A minibinder for a pyridoxamine 5'-phosphate oxidase family protein

The target is a pyridoxamine 5'-phosphate oxidase family protein from Candidatus Thorarchaeota.

Target sequence: MVCALSDSSRSAWFVDRERRRVELTTDQVVTSFPLNAIPDPLYEPMASALDGDLDPQTKIQNLYESSLMKPAVCTLNAGGPFPVNTATKIVRLTLTDDALNDKLDDMEGQLLALQGRPFKETLEDRIEIYRDLYRDDMKIDRLRLGAVEMFRDVTYANIQRDPRVALSFCWTRHNQQPAVGYQINCVAEISRPGEPFYRFMRCLRSLFSFKFLEMRGTEYACAYKFWVCEAKEKSLTPKPGFVPHEL

Starting binder sequence: SRYRRRYLKILFKMAKEIFKELKKNFSKNNKDVKQLEKLLKKDPDDITIGDLQKIADLLFKLFDEFGDDDEDYTEIFFALDELEDFLKSR

The predicted pose of the binder on its target:
């Protein structure tokens, strides 16, 4: 159960896992959305991103360069001539609250133990920490995604006013399938510094930082929980009845 | 606004550290090195996002000429990627 403490003319929301609903109240209007799981074609590449036989440097480079992990985060503008802001953010799978609370102190300790050591000497340890987070799929929260927020700027202000967010994912599968895309419509919850979810996301975002960007010197503005409501496949597969016209 | 200024200073410090490692492999007379030296001497309190974008573009340009067999290649790659992510995440 999650309830925002914003009052006045701001939005509030409530997550009901038992009913699989997200309820959003904006200026006295209540809207209810389904709470849904991340679809398998998006979930599976995210969960297995650092698996396989590729060398460590290639694995990490693929993770950071993948459009899979860097969706457009689309939020609603309050004013001005254009209705939507977009920002690129790194968006990750998250753990259940129980699992993340169980792992958090150890994960923070592991990151502190890496501090001051050459990055190239710790790369495999960092990869194993990442893989261990997602090894047991019962510990992954399939109902939400997570990101850190570096700035209190347009995305942050938009979400505070209206927490409805679209995540636009698009990537090419290496097995010669057409490009795969998903629009994930979410309700965003802000997690503040000091809260367990924020601490988890900060750790995850810091896991592959090099030594001069060490965790203790980097404090983000907040983290977002993106509660998944709708998933819309945007693949370039043929639709029933589609007949290409010759030019 | 203080969050924005603090983060701009952090990004500026990141850029300085990246440049420190990259410039070891380039002549002092390199045009892009000279331009980076000038930009990175600005007062941290006066750094704009536009300044940081120019700095990042020049750092990426130098990195494209940096040998991928250098022992620091992977660390510099992640640092540049992280700088770019911060700049894009507004």
């Amino acid at each position: 159960m999650v309830c925002a403490l914003s009052d006045s003319s701001r939005s509030a929301w409530f997550v009901d896992r038992e009913r699989r609903r997200v309820e959003l109240t904006t200026d006295q209007v209540v809207t209810s959305f389904p709470l849904n799981a991340i679809p398998d074609p998006l979930y599976e590449p995210m969960a297995s991103a650092l698996d396989g036989d590729l060398d460590p440097q290639t694995k990490i480079q693929n993770l950071y360069e993948s459009s899979l992990m860097k969706p457009a985060v689309c939020t609603l503008n309050a004013g001005g001539p254009f209705p939507v802001n977009t920002a690129t953010k790194i968006v990750r799978l998250t753990l259940t609250d129980d699992a993340l609370n169980d792992k958090l102190d150890d994960m923070e300790g592991q990151l502190l133990a890496l501090q001051g050591r050459p990055f190239k000497e710790t790369l495999e340890d960092r990869i194993e920490i990442y893989r261990d987070l997602y090894r047991d799929d019962m510990k992954i929260d399939r109902l939400r995604l997570g990101a850190v927020e570096m700035f209190r700027d347009v995305t942050y202000a938009n979400i505070q006013r209206d927490p409805r967010v679209a995540l636009s994912f698009c990537w090419t599968r290496h097995n010669q399938q057409p490009a795969v895309g998903y629009q994930i419509n979410c309700v965003a919850e802000i997690s503040r510094p000091g809260e367990p979810f924020y601490r988890f996301m900060r750790c995850l975002r810091s896991l592959f930082s090099f030594k001069f960007l060490e965790m203790r010197g980097t404090e983000y503005a907040c983290a977002y929980k993106f509660w998944v409501c709708e998933a819309k496949e945007k693949s370039l597969t043929p639709k029933p009845g589609f007949v290409p016209h010759e030019l | 606004s203080r969050y924005r200024r603090r983060y701009l200073k952090i990004l500026f410090k990141m850029a300085k550290e990246i440049f420190k490692e990259l410039k070891k492999n380039f002549s002092k007379n390199n045009k892009d090195v000279k331009q980076l030296e000038k930009l990175l001497k600005k007062d941290p309190d006066d750094i704009t996002i536009g300044d940081l974008q120019k700095i990042a573009d020049l750092l990426f340009k130098l990195f494209d000429e940096f040998g991928d067999d250098d022992e620091d290649y992977t660390e510099i790659f992640f640092a540049l990627d992280e700088l770019e992510d911060f700049l894009k995440s507004r």

All structures and binding outcomes described here are computational predictions, not measured results.

The first variant alters the binder's fourth helix, with aspartate in place of both Glu75 and Glu82 and leucine in place of Lys88. It is expected to be a stronger binder and becomes the parent, the design on which further mutations are made. Asp75 gains a hydrogen bond to the backbone of target Phe119. Asp82 keeps the salt bridge to target Arg205 and trades a hydrogen bond with Ser209 for one to the Phe210 backbone. Leu88 preserves a backbone pairing with target Thr88. The shorter acids may suit the target's backbone better, though no mutation is tested alone.

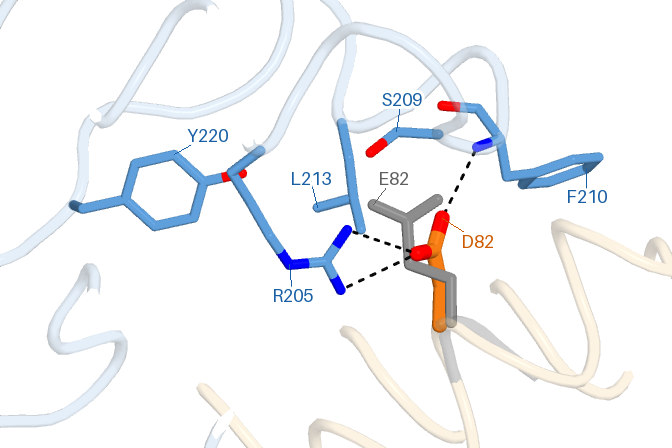
Aspartate in place of binder Glu82 near target Arg205, Ser209 and Phe210, with the old side chain gray, the new one orange and target residues blue. Throughout, dashed lines are the polar contacts of just the one model drawn; the discussion ignores those that don't recur across predictions.

Phenylalanine in place of binder Tyr7, with glutamine in place of both Asp85 and Phe86, gives a predicted loss, and the parent stays. Phe7, in the first helix, still lies against target Met150 and Phe151. Neutral Gln85, however, cannot keep the salt bridge to target Arg205, and Gln86 touches Met150 but no longer Leu213. Giving up a charge pair and a hydrophobic ring is a plausible cause.

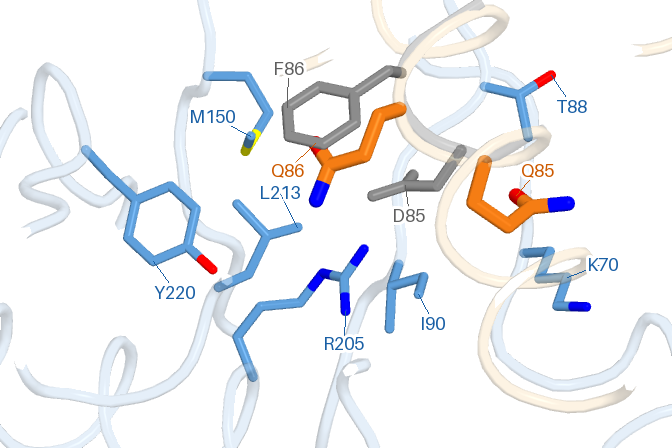
Glutamine in place of binder Asp85 and Phe86, near target Met150, Arg205 and Leu213.

With glycine in place of binder Tyr73, leucine in place of Phe78 and tyrosine in place of Ser89, the next variant is disfavored by the calculation and set aside. Gly73 loses the contacts with target Gln57 and Gln61, and Leu78 no longer reaches Leu123 or Phe208. Tyr89 exchanges hydrogen bonds to target Lys89 for contact with Ala87 and Thr88. Glycine may also destabilize the helix.

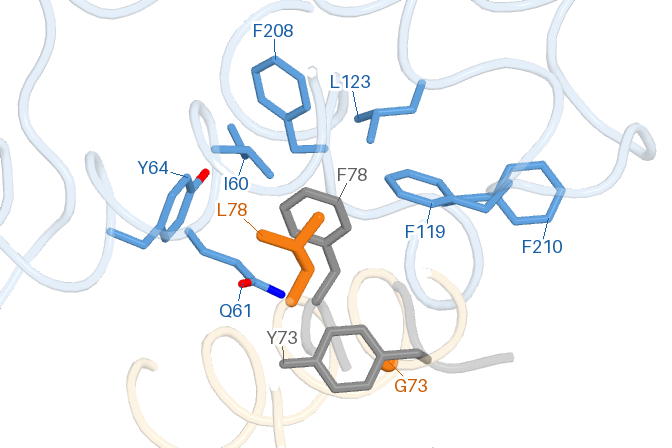
Leucine in place of binder Phe78 and glycine in place of Tyr73, near target Gln61, Leu123 and Phe208.

Asparagine in place of binder Arg4, phenylalanine in place of Asp82 and tyrosine in place of Phe86 are together predicted to weaken binding, and are not kept. Asn4 only grazes target Asp153, the arginine's salt-bridge partner. Phe82 abandons target Arg205 and the Phe210 backbone for Met150, while Tyr86 shifts from Met150 and Leu213 to Phe151. The new aromatic contacts apparently cannot repay the lost charge pairing.

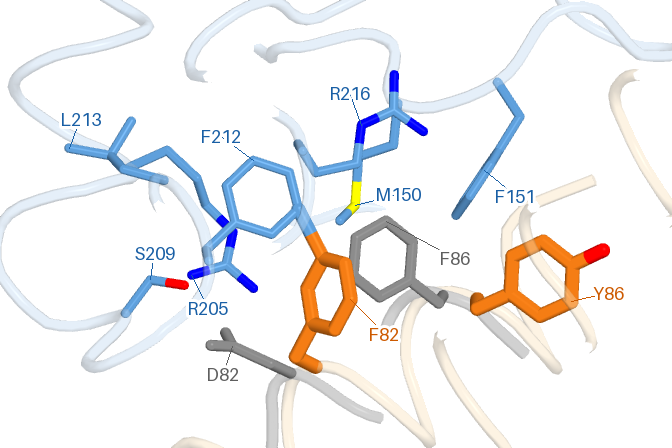
Phenylalanine in place of binder Asp82 and tyrosine in place of Phe86, near target Met150, Phe151 and Arg205.

A variant with phenylalanine in place of both Tyr73 and Asp75 is expected to be a weaker binder, leaving the parent unchanged. Without a hydroxyl, Phe73 cannot hydrogen-bond to target Gln61. Phe75 rests against target Phe119 and Phe210 but forfeits the bond to the Phe119 backbone. Despite its aromatic surroundings, position 75 seems better served by a hydrogen-bond acceptor.

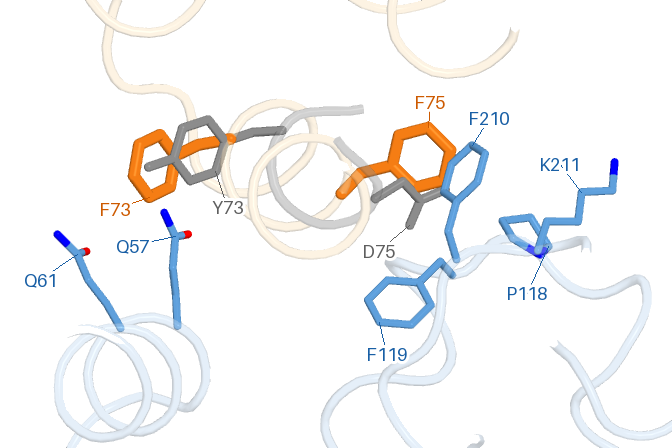
Phenylalanine in place of binder Asp75 and Tyr73, near target Gln61, Phe119 and Phe210.

Isoleucine in place of binder Phe78 and glutamine in place of Asp81 bring a predicted gain, and this variant becomes the parent. Ile78 covers less of the target's hydrophobic patch, retaining Ile60 and Phe119. Gln81 stays against target Tyr64 but gives up the salt bridge to Lys70, which binder Asp85 takes over. Binder Asp72 now pairs with target Lys120, and Asp75 bonds to that lysine's backbone. The benefit may lie in how the whole helix settles, since the mutated residues themselves lose contacts.

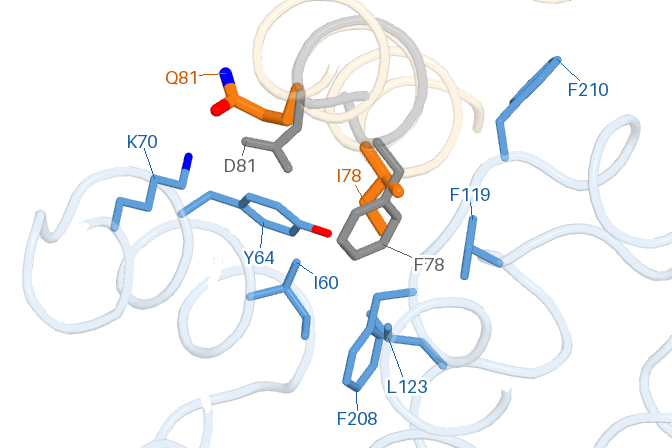
Isoleucine in place of binder Phe78 and glutamine in place of Asp81, near target Ile60, Tyr64, Lys70 and Phe119.

The calculation disfavors glycine in place of binder Asp72 combined with glutamate in place of Asp75 and leucine in place of Phe86, so the parent stands. Gly72 loses the salt bridge to target Lys120, and the longer Glu75 misses the backbone of Phe119 and Lys120, again suggesting that the acid's length matters. Leu86 touches only target Met150, whereas the ring also reached Arg205, Leu213 and Tyr220.

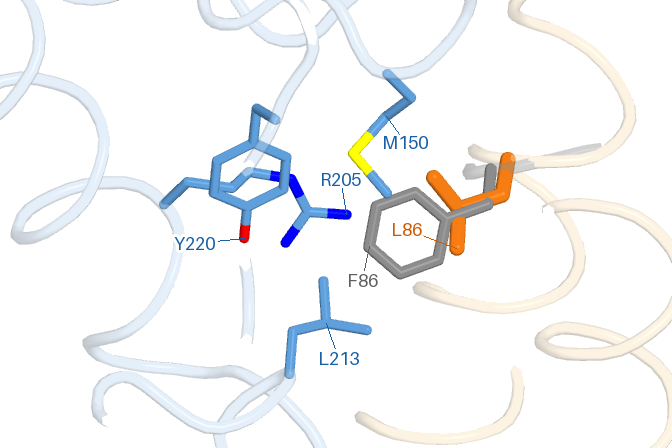
Leucine in place of binder Phe86, near target Met150, Arg205, Leu213 and Tyr220.

In the binder's first helix, phenylalanine in place of Tyr3 and glutamine in place of Tyr7 are predicted to strengthen binding, and both are carried forward. Phe3 keeps target Arg152 and Ala221 and adds Phe151. Gln7 loses the tyrosine's contact with target Tyr220, but keeps the hydrogen bond to the Glu219 backbone and adds one to that of Met150. An amide can both donate and accept hydrogen bonds, which may help it bridge these loops.

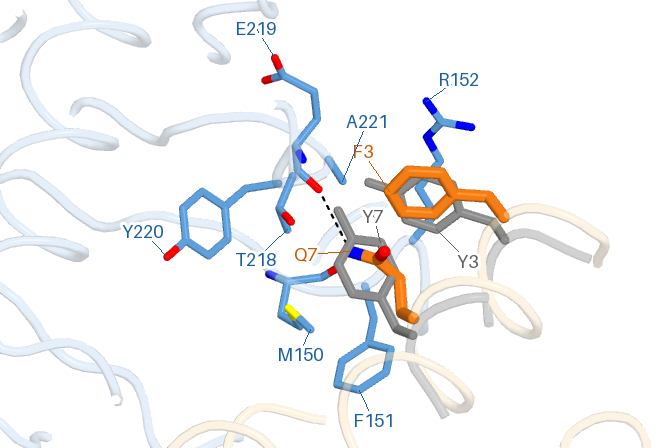
Glutamine in place of binder Tyr7 and phenylalanine in place of Tyr3, near target Met150, Phe151 and Glu219.

Serine in place of binder Met14 and glycine in place of Ser89 produce a large predicted loss and are discarded. The methionine lay against target Phe210 and Leu213, while the small, polar serine only brushes Phe212. Gly89 loses the backbone pairing with target Thr88, and binder Arg90 comes close to the like-charged target Lys70. Lost hydrophobic burial and a looser helix end could both contribute.

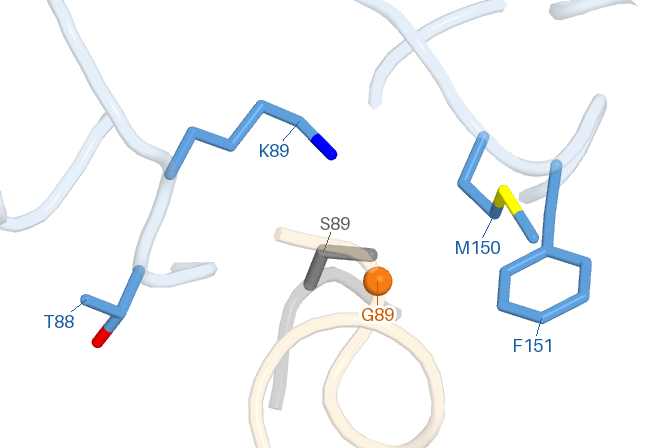
Glycine in place of binder Ser89, near target Thr88 and Lys89.

Next come tyrosine in place of binder Leu11 and methionine in place of both Thr74 and Phe77. The variant is expected to be a weaker binder and is dropped. Tyr11 moves from target Met150 to Leu213, Met74 adds Ile60 and Leu123, and Met77 keeps Gln61 and Tyr64. Meanwhile binder Gln7 loses its packing against target Met150 and Phe151, and Asp75 its bond to the Lys120 backbone. The added bulk may displace well-seated neighbors.

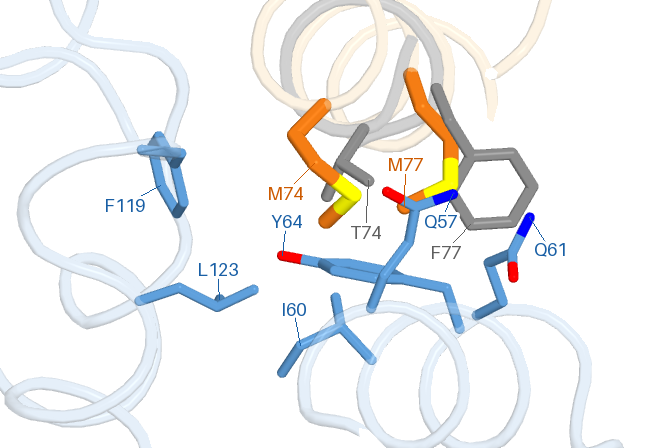
Methionine in place of binder Phe77 and Thr74, near target Ile60, Gln61, Tyr64 and Leu123.

Histidine in place of binder Arg4, with tyrosine in place of Arg6, is disfavored by the calculation and goes no further. Tyr6 settles against target Thr218, which the arginine hardly reached. His4 touches target Phe151 but loses the salt bridge to Asp153, as asparagine did. Shorter than arginine and mostly uncharged, histidine is probably a poor partner for that acid.

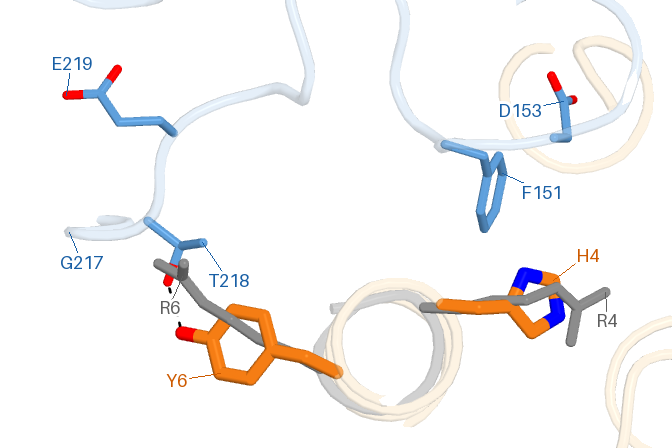
Tyrosine in place of binder Arg6 and histidine in place of Arg4, near target Phe151, Asp153 and Thr218.

Lysine in place of binder Arg4 and leucine in place of Ala79 yield a predicted gain and a new parent. Lys4 preserves the salt bridge to target Asp153. In the fourth helix, Leu79 reaches both target Phe119 and Phe210, where alanine touched only the latter. Better filling between these rings is the likelier explanation, although the two effects are not separated.

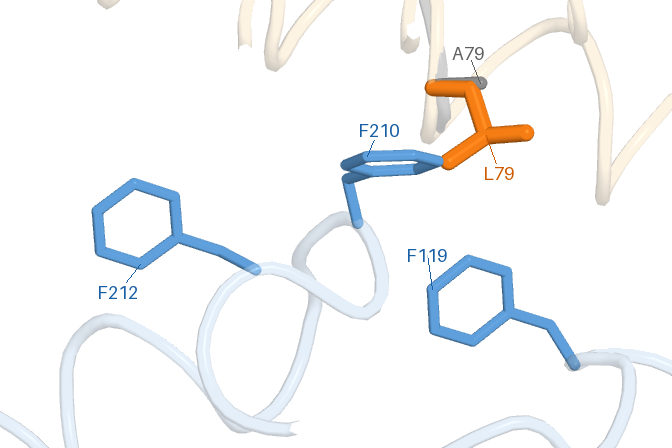
Leucine in place of binder Ala79, near target Phe119 and Phe210.

Leucine in place of binder Thr74 and tyrosine in place of Ile78 are predicted to weaken binding sharply, and the parent is retained. Leu74 touches target Gln57 as threonine did, and Tyr78 trades Phe208 for Tyr64. Binder Met14 and Glu17 both lose target Phe210, and Asp75 loses Pro118. The larger side chains may disturb the fit of both helices, though the contacts do not readily explain so large a drop.

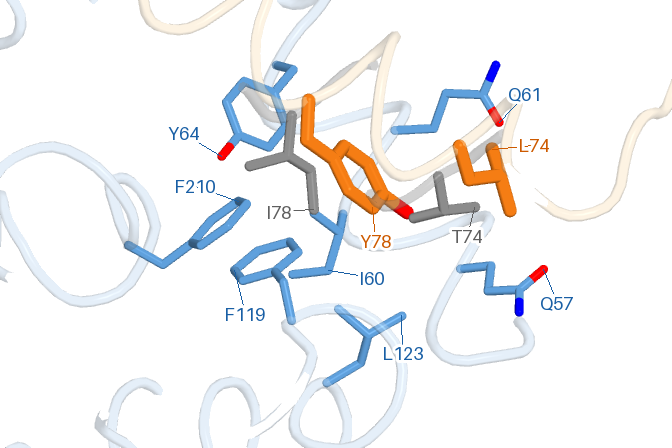
Tyrosine in place of binder Ile78 and leucine in place of Thr74, near target Gln57, Tyr64 and Phe119.

With phenylalanine in place of binder Leu11 and methionine in place of Leu79, the outcome is a predicted loss, and neither is adopted. Met79 keeps target Phe210 but lets go of Phe119. Phe11 adds target Leu213, yet binder Gln7 loses its packing against Met150 and Phe151 and its bond to the Glu219 backbone. The echo of Tyr11 suggests that a ring here unseats Gln7.

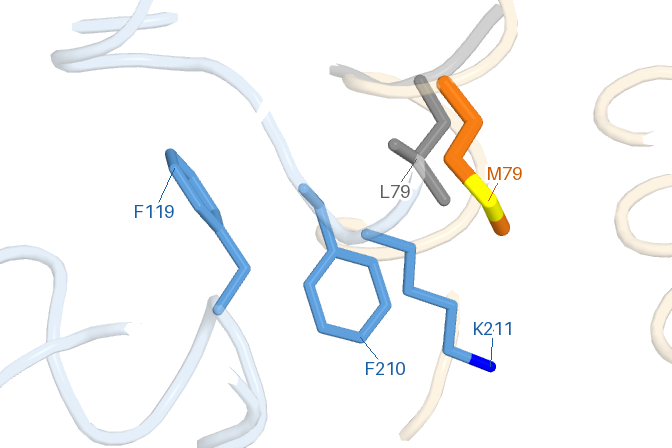
Methionine in place of binder Leu79, near target Phe119 and Phe210.

Valine in place of binder Thr74, with glutamate in place of Asp85, is expected to make a much weaker binder and is not kept. Val74 leaves target Gln57 for Phe119, Lys120 and Leu123, and Glu85 switches its salt bridge from Lys70 to Arg205. The whole binder shifts, breaking the links from its Lys4 to target Asp153 and from its Gln7 to the Met150 backbone. These modest mutations seem to move the fourth helix at the expense of the first.

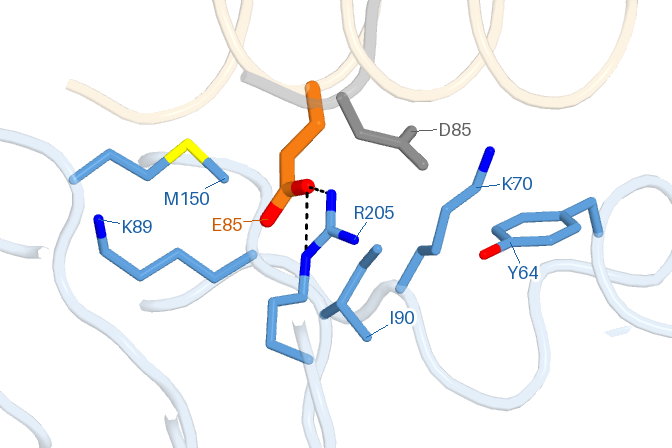
Glutamate in place of binder Asp85, near target Lys70, Ile90 and Arg205.

The best design overall is the parent that introduces Lys4 and Leu79. It has a confidently modelled interface and is predicted to bind far more strongly than the starting design.

Final binder sequence: SRFKRRQLKILFKMAKEIFKELKKNFSKNNKDVKQLEKLLKKDPDDITIGDLQKIADLLFKLFDEFGDDDEDYTDIFILLQDLEDFLLSR

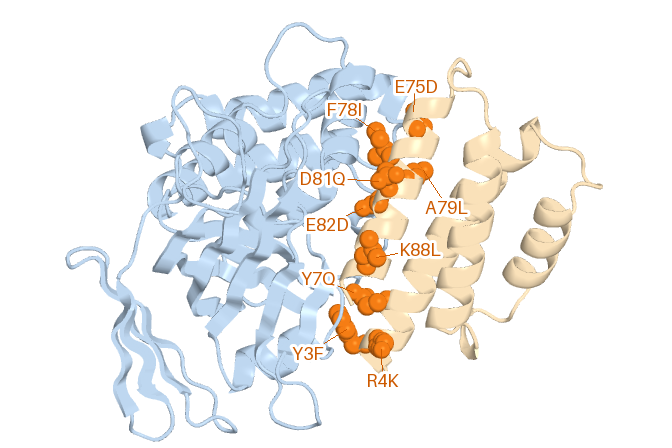
The final complex, with the target pale blue, the binder pale orange and side chains that differ from the start as orange spheres.

The predictions favor a binder that engages this target mainly through two helices, though the preference at each position is inferred from grouped mutations. In the first helix, they favor Phe3 against target Arg152, a positive residue at position 4 for Asp153, and Gln7 for the backbone of Met150 and Glu219. Binder Leu11 and Met14 supply nonpolar contact with target Met150 and Phe210.

In the fourth helix, they favor Ile78 and Leu79 against the target's Ile60, Phe119 and Phe210, and Phe86 against Met150 and Tyr220. Around these sit short acids: binder Asp72 and Asp75 at target Lys120 and the adjoining backbone, Asp82 at Arg205, and Asp85 at Lys70. Binder Gln81 lies against target Tyr64, and the backbone of Leu88 and Ser89 pairs with target Thr88.

The calculation disfavors variants that put rings at binder positions 11, 75 or 82, put tyrosine at 78, make Thr74 more hydrophobic, lengthen the acids at 75 or 85, shrink Met14, replace Phe86 or introduce glycine into the fourth helix. Extra hydrophobic contact is generally not predicted to pay when it costs a salt bridge or a backbone hydrogen bond.